# Reading a minibinder interface on UPF0102 protein H0V09_08110

The target was H0V09_08110, a bacterial protein of the UPF0102 family, and the sequence used may be just one domain of it. The site combined a helical stretch, the loop and strand that follow it, and the end of the chain. The binder was a helical minibinder of 77 residues.

Target sequence: MTPDGLCHGARELGNDGESAAALYLESRGFRIAARNLRIGRTEVDLVARKRGTLVFCEVKTRRSARLGLPELAVNARKQQRLLRAAAAYLARHPPAGEVRFDVISVVEDDRGHLRVRHIEGAFRPW

Starting binder: MSEEERAFLRLIRETREAIEKGEPEDYILWILIRMAARGWELIREFREELEELRERARERGLDEDEEWLAQLLEAAQ

The two are predicted to dock like this:
Amino acid sequence: MTPDGLCHGARELGNDGESAAALYLESRGFRIAARNLRIGRTEVDLVARKRGTLVFCEVKTRRSARLGLPELAVNARKQQRLLRAAAAYLARHPPAGEVRFDVISVVEDDRGHLRVRHIEGAFRPW
Amino acid sequence: MSEEERAFLRLIRETREAIEKGEPEDYILWILIRMAARGWELIREFREELEELRERARERGLDEDEEWLAQLLEAAQ
Repeated sequence: MTPDGLCHGARELGNDGESAAALYLESRGFRIAARNLRIGRTEVDLVARKRGTLVFCEVKTRRSARLGLPELAVNARKQQRLLRAAAAYLARHPPAGEVRFDVISVVEDDRGHLRVRHIEGAFRPW
Repeated sequence: MSEEERAFLRLIRETREAIEKGEPEDYILWILIRMAARGWELIREFREELEELRERARERGLDEDEEWLAQLLEAAQ
């Protein structure tokens, strides 16, 4: 457990993008059900729940992106992996009503601050 | 029957048709995920229909779908 009131090189080296995404989701009323979930033959960055919705999140982190926006699309292979992860999760955990796949983009700006964007329903399997 | 039950039966029918038409395995799995998300009470209520889907999946060599259905039915007991 490490209190850290200041940004410094350790944050840049550690890459706190996933933690930032989790905090963002919690601030929006989600409960984090799992982090870095290994299930089936894949890994899910975050699994979160809110009001009968179960969300499988892909987190995309970049240090600095002034020259271009991060690629937010989830390619077809990763989409298939997330779909299978959702199936495996639902066979072992309480039902949720709805299932959704989101992308959370975390970009570290020039001052070391993390900027979070949340793309709800980033892809729909069909 | 309730509207929720009717919607669940439509998903079952959609799954059966997808298996019979040879639709992509991931498409079939997406339908199954939507059924599972509806809740264990519906899964228990329509257990016989889901066991039939499991058998159809087995017949078509959809091994991952079959195994997943088996796990779901076990969990929902």

The target's helix ran from Gln80 to Ala91, its loop from His93 to Gly97, and its strand included Val99 and Phe101, with Arg124, Pro125 and Trp126 at the tail. The binder met this surface mainly with its second helix.

Every structure here, and every gain, loss or tie, was computed rather than measured. Each step made one substitution in the current lead, meaning the best design so far, which at first was the starting binder.

## Step 1: Asp26Lys

Asp26, in the binder's second helix, hydrogen-bonded to the target's Gln80, formed a salt bridge with Arg84, and lay against Leu83 and Trp126. Once Asp26Lys was introduced, the predicted interaction weakened sharply.

The variant could not be placed reliably on the target. Lysine reverses the charge beside Arg84, so repulsion was a likely cause. Asp26 stayed.

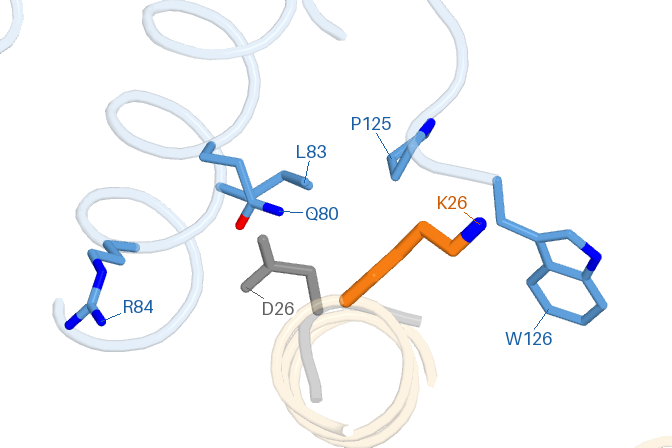
Asp26Lys with the old side chain in gray, the new one in orange, and target residues including Gln80, Arg84 and Trp126 in blue. Only one of the repeated predictions is pictured each time, with dashes for its possible hydrogen bonds; only those that persist from model to model count as bonds in the text.

## Step 2: Ala37Lys

Further along the same helix, Ala37 only grazed the target's Pro95, Ala96, Gly97 and Val99. Ala37Lys was expected to weaken the complex greatly.

No dependable binding mode emerged, and the alanine was kept. Light contact need not mean spare room: a methyl group may fit beside a loop where a long side chain cannot.

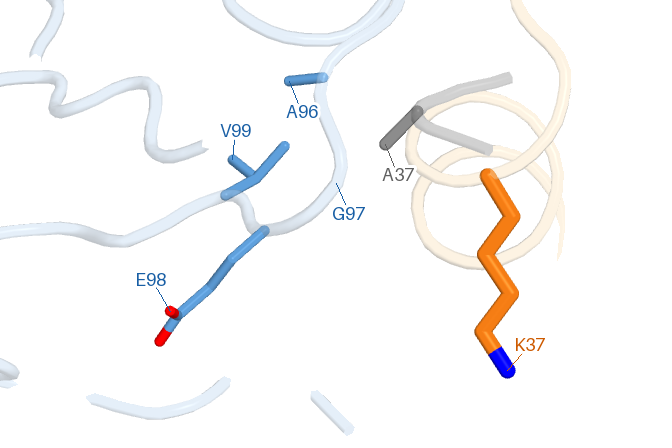
Ala37Lys beside target residues Ala96, Gly97, Glu98 and Val99.

## Step 3: Leu29Lys

The binder's Leu29 rested on the target helix, touching Leu83, Arg84 and Ala87. Taken on its own, Leu29Lys appeared to disfavor predicted binding strongly.

Its placement was uncertain. Lysine would bring a charge onto a largely nonpolar patch, next to an arginine of the same sign, which probably explained the loss. The current lead stood.

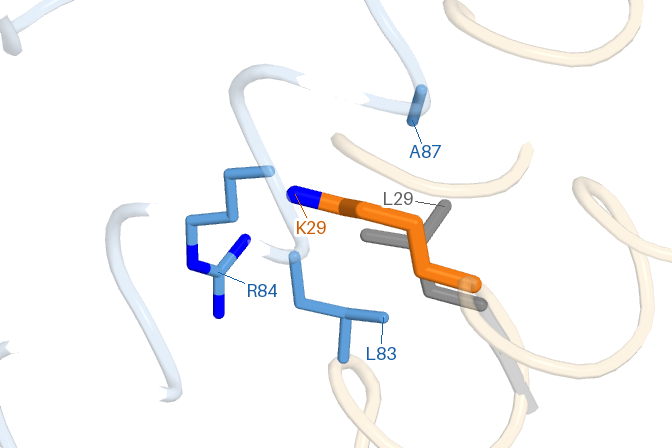
Leu29Lys laid onto the current lead's pose, with target residues Leu83, Arg84 and Ala87.

## Step 4: Leu29Tyr

Tyrosine came next in place of the leucine that spanned the target's Leu83, Arg84 and Ala87. The bottom line on Leu29Tyr was poorer predicted binding, and it was dropped.

Tyr29 still leaned on Arg84 but no longer packed against Leu83 or Ala87. A broad, flat ring seemed a poorer match for this patch than a compact, branched side chain.

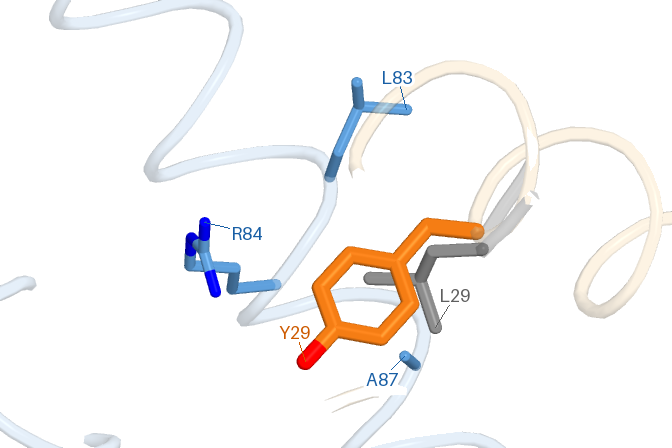
Leu29Tyr with target residues Leu83, Arg84 and Ala87.

## Step 5: Asp26Phe

This substitution put an aromatic ring where the binder's Asp26 made polar contacts with the target's Gln80 and Arg84. Applied to the current lead, Asp26Phe was predicted to be detrimental to binding.

The modelled arrangement was too uncertain to read contacts from. Phenylalanine might suit nearby Leu83 and Trp126, but it lacks both a charge and a polar group to offer Gln80. Aspartate remained.

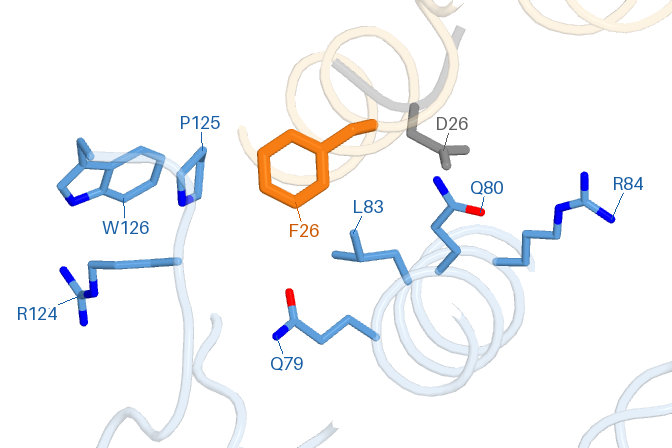
Asp26Phe among target residues including Gln80, Leu83, Arg84 and Trp126.

## Step 6: Leu29Gln

Glutamine, polar but uncharged, replaced the binder's Leu29 over the target's Leu83, Arg84 and Ala87. Introducing Leu29Gln lowered predicted binding substantially, so it was set aside.

No trustworthy pose was found. Positive charge was apparently not the only liability here, perhaps because burying an amide also costs its hydrogen bonds to water.

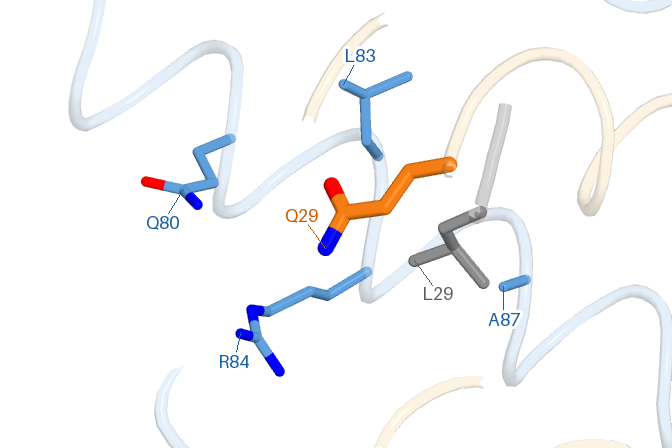
Leu29Gln near target residues Gln80, Leu83, Arg84 and Ala87.

## Step 7: Asp26Glu

Asp26Glu lengthened by one carbon the binder acid that engaged the target's Gln80 and Arg84. With it in place, the predicted interaction persisted about unaltered, and the current lead kept its aspartate.

Glu26 retained the hydrogen bond to Gln80 and packed against Gln80, Leu83 and Trp126, but the salt bridge to Arg84 was gone. That particular bridge therefore looked dispensable, provided an acidic side chain still reached Gln80.

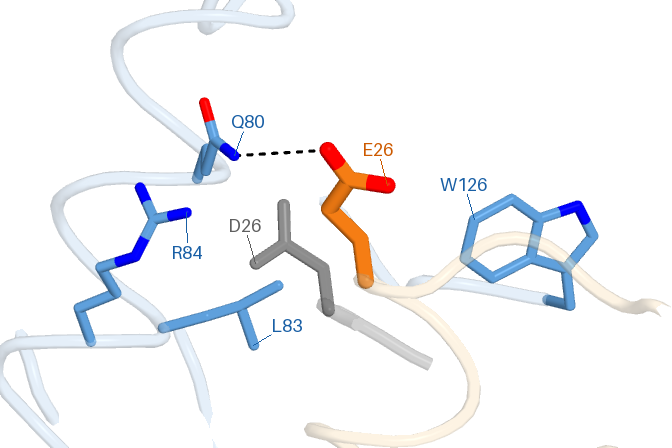
Asp26Glu with target residues Gln80, Leu83, Arg84 and Trp126.

## Step 8: Ile33Gln

Ile33 sat in the middle of the binder's contact face, against the target's Leu83, Ala86, Ala87, Leu90 and Val99. Ile33Gln was expected to leave the complex much weaker.

The variant had no convincing placement and was discarded. All those neighbors are nonpolar, so their side chains would presumably leave a buried amide without hydrogen-bond partners.

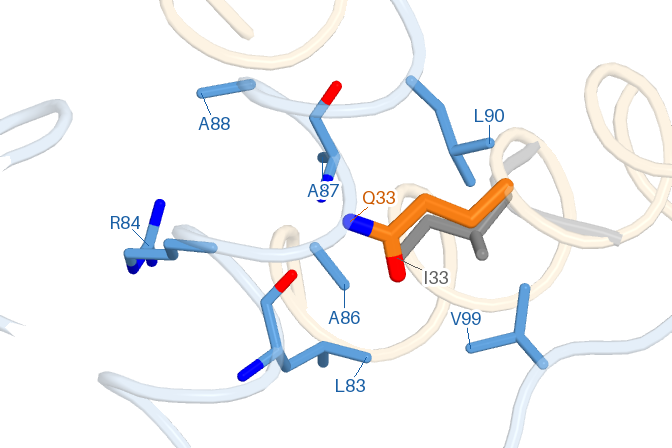
Ile33Gln laid onto the current lead's pose, with target residues including Leu83, Ala87, Leu90 and Val99.

## Step 9: Trp40Leu

Trp40, in the binder's third helix, lay against Pro94 and Pro95 in the target loop. By itself, Trp40Leu appeared to disfavor binding in the prediction.

Its pose was unreliable. Proline rings stack well on aromatic faces, and leucine, though hydrophobic, probably could not replace that wide surface. The tryptophan stayed.

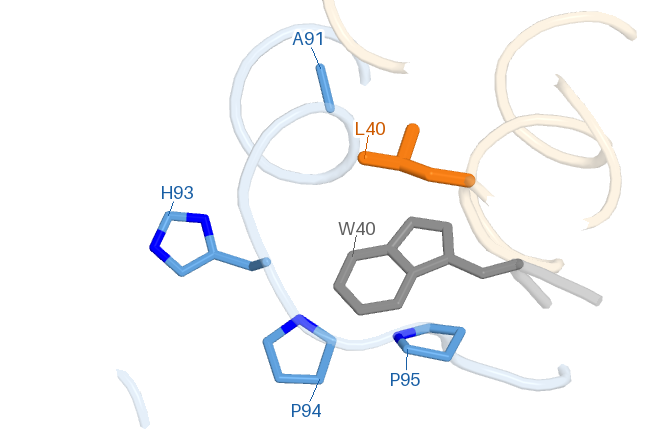
Trp40Leu beside target residues Ala91, His93, Pro94 and Pro95.

## Step 10: Leu29Asn

Asparagine is close in shape to the binder's Leu29, which covered the target's Leu83, Arg84 and Ala87. For Leu29Asn, the bottom line was far poorer predicted binding.

No clear pose resulted, and leucine was retained. As with glutamine, polarity was the likely problem, possibly compounded by asparagine's low preference for helices.

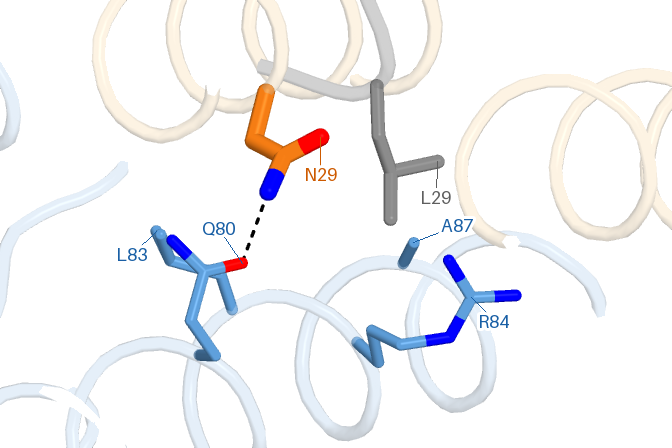
Leu29Asn near target residues Gln80, Leu83, Arg84 and Ala87.

## Step 11: Leu29Ile

This step swapped the binder's Leu29 for its isomer, facing the same target residues, Leu83, Arg84 and Ala87. Leu29Ile was predicted to be roughly neutral for binding and was not adopted.

Ile29 only brushed those residues, yet fared about as well. The series suggested that a medium-sized aliphatic side chain mattered more here than exact packing.

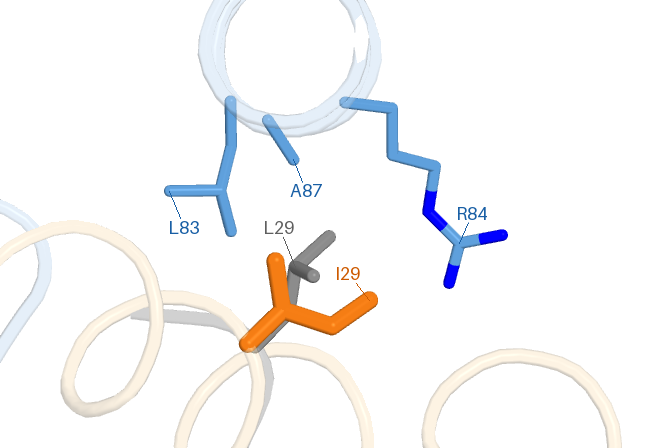
Leu29Ile with target residues Leu83, Arg84 and Ala87.

## Step 12: Ala36Val

Ala36, in the binder's second helix, made only faint contact with the target's Leu90 and Pro95. Introducing Ala36Val lowered predicted binding, and the current lead was unchanged.

The variant's position on the target was doubtful, leaving no contacts to explain the result. Valine may have crowded the interface, or its branching near the backbone may have suited the helix less well.

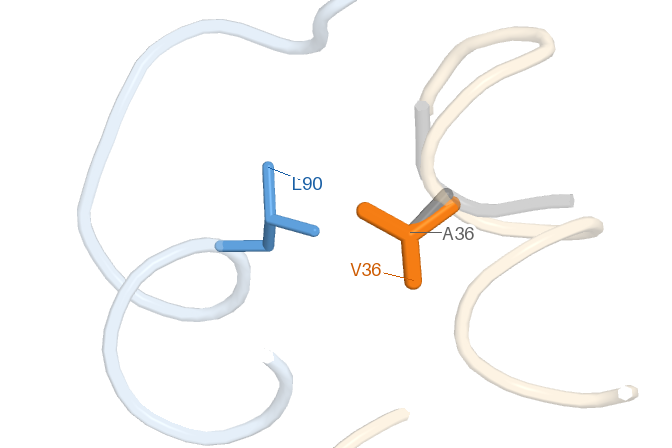
Ala36Val next to the target's Leu90.

## Step 13: Trp30Val

The binder's Trp30 reached across the target's helix, strand and tail, touching Leu83, Phe101 and Pro125. Once Trp30Val was made, the modelled interaction became much weaker.

No pose could be trusted. Valine is nonpolar but probably far too small to span those surfaces, and Trp30 was kept.

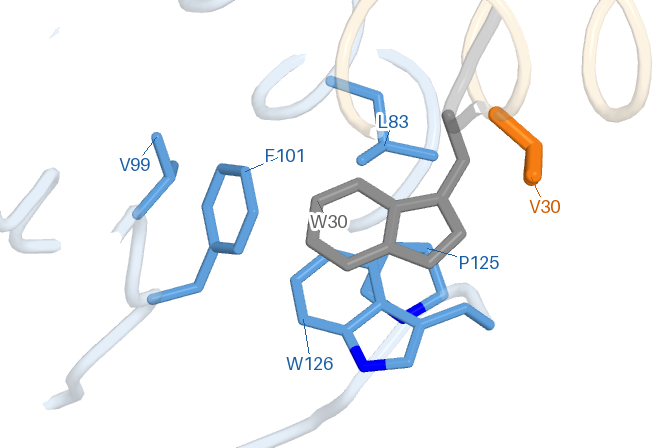
Trp30Val with target residues Leu83, Val99, Phe101, Pro125 and Trp126.

## Step 14: Ala37Gln

Glutamine replaced the binder's Ala37, which skimmed the target from Pro95 to Gly97, along with Val99. Ala37Gln was expected to weaken the complex severely and was not carried forward.

Its placement was again uncertain. Since a neutral side chain fared much like lysine, size was a more plausible shared cause than charge, although both are also polar.

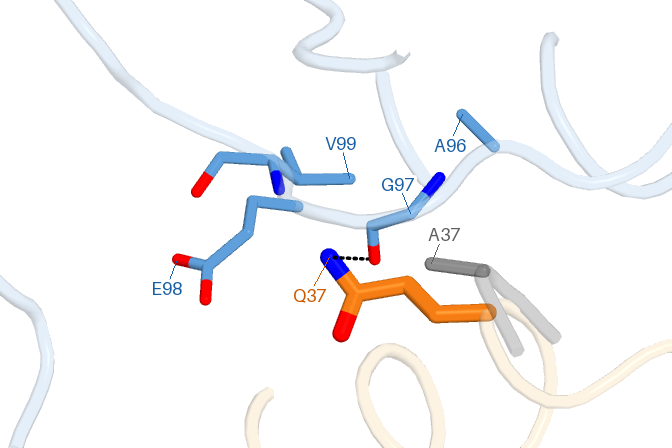
Ala37Gln beside target residues Ala96, Gly97, Glu98 and Val99.

## Step 15: Tyr27Phe

Tyr27, in the binder's second helix, packed against the target's last residue, Trp126. Taken alone, Tyr27Phe appeared to favor predicted binding, and this variant became the current lead.

Phe27 touched the same tryptophan, so the contacts did not explain the gain. Removing the hydroxyl may have made the ring easier to bury while preserving the aromatic pairing.

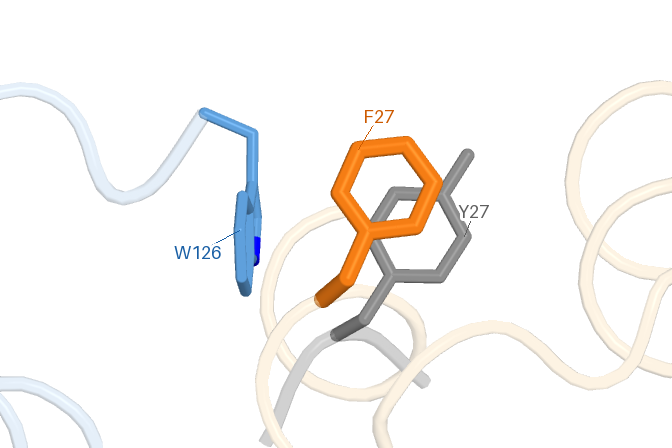
Tyr27Phe against the target's Trp126.

## Step 16: Glu64Phe

Glu64, in a binder loop, formed a salt bridge with the target's Arg84. The bottom line on Glu64Phe, added to the design carrying Phe27, was greatly improved predicted binding, making it the current lead.

Phe64 itself hardly touched Arg84, and the new contacts arose elsewhere. The binder's Glu25 gained a salt bridge with that arginine, Asp65 packed against it, and Ala36 settled onto the target's Leu90. The benefit may thus have been indirect, a reseating of the interface in which other acids took over from Glu64.

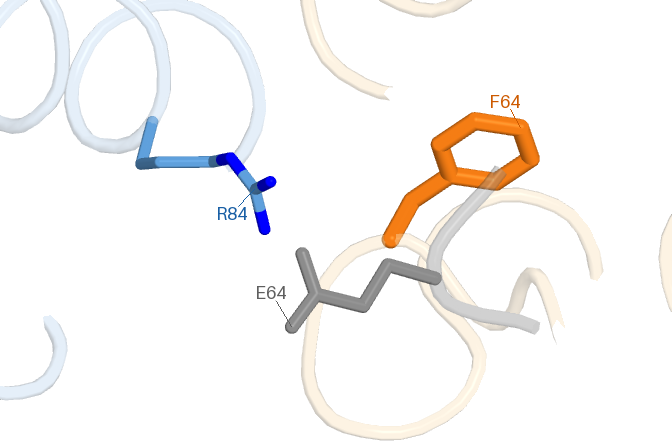
Glu64Phe near the target's Arg84.

## The resulting design

The best design was Tyr27Phe + Glu64Phe, predicted to bind far better than the starting binder, with a confidently modelled interface.

Final binder: MSEEERAFLRLIRETREAIEKGEPEDFILWILIRMAARGWELIREFREELEELRERARERGLDFDEEWLAQLLEAAQ

In this model, the binder's Glu25, Asp26 and Asp65 all formed salt bridges with the target's Arg84. Ala37 made a backbone-to-backbone hydrogen bond with the target's Gly97, consistent with a tight fit there. One possible strain was the binder's Arg34 lying near the target's like-charged Arg124.

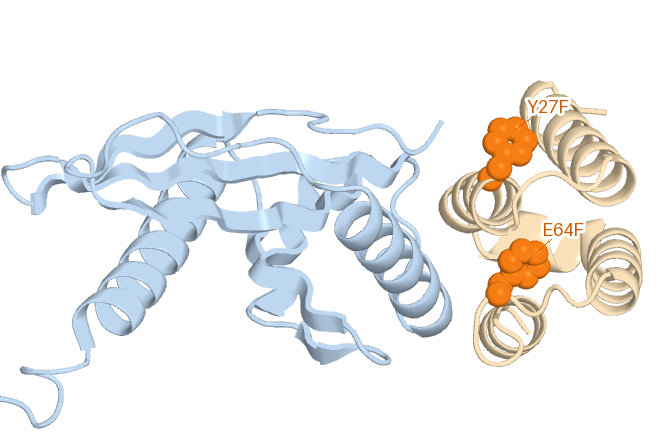
The whole final complex, with the target in pale blue, the binder in pale orange, and the substituted side chains Phe27 and Phe64 as orange spheres.

## What this target wants from a binder

The predictions favored a nonpolar center on the binder's second helix: leucine or isoleucine at 29, isoleucine at 33 and tryptophan at 30, together covering the target's Leu83, Ala87, Leu90, Val99 and Phe101. Around it they favored aromatic rings, with Phe27 on the target's Trp126 and Trp40 on its proline-rich loop. The binder's Trp68 also packed on the target's Ala87 and hydrogen-bonded to its backbone, but was never varied.

At the polar edge, they favored aspartate or glutamate at binder position 26, reaching the target's Gln80, and acids around Arg84. Position 64 did not need to supply one, and did better as phenylalanine.

The changes they disfavored were lysine or phenylalanine at 26, polar side chains at 29 or 33, tyrosine at 29, and smaller replacements for Trp30 or Trp40. Positions 36 and 37 were best left as alanine, since every larger residue tried there lowered predicted binding.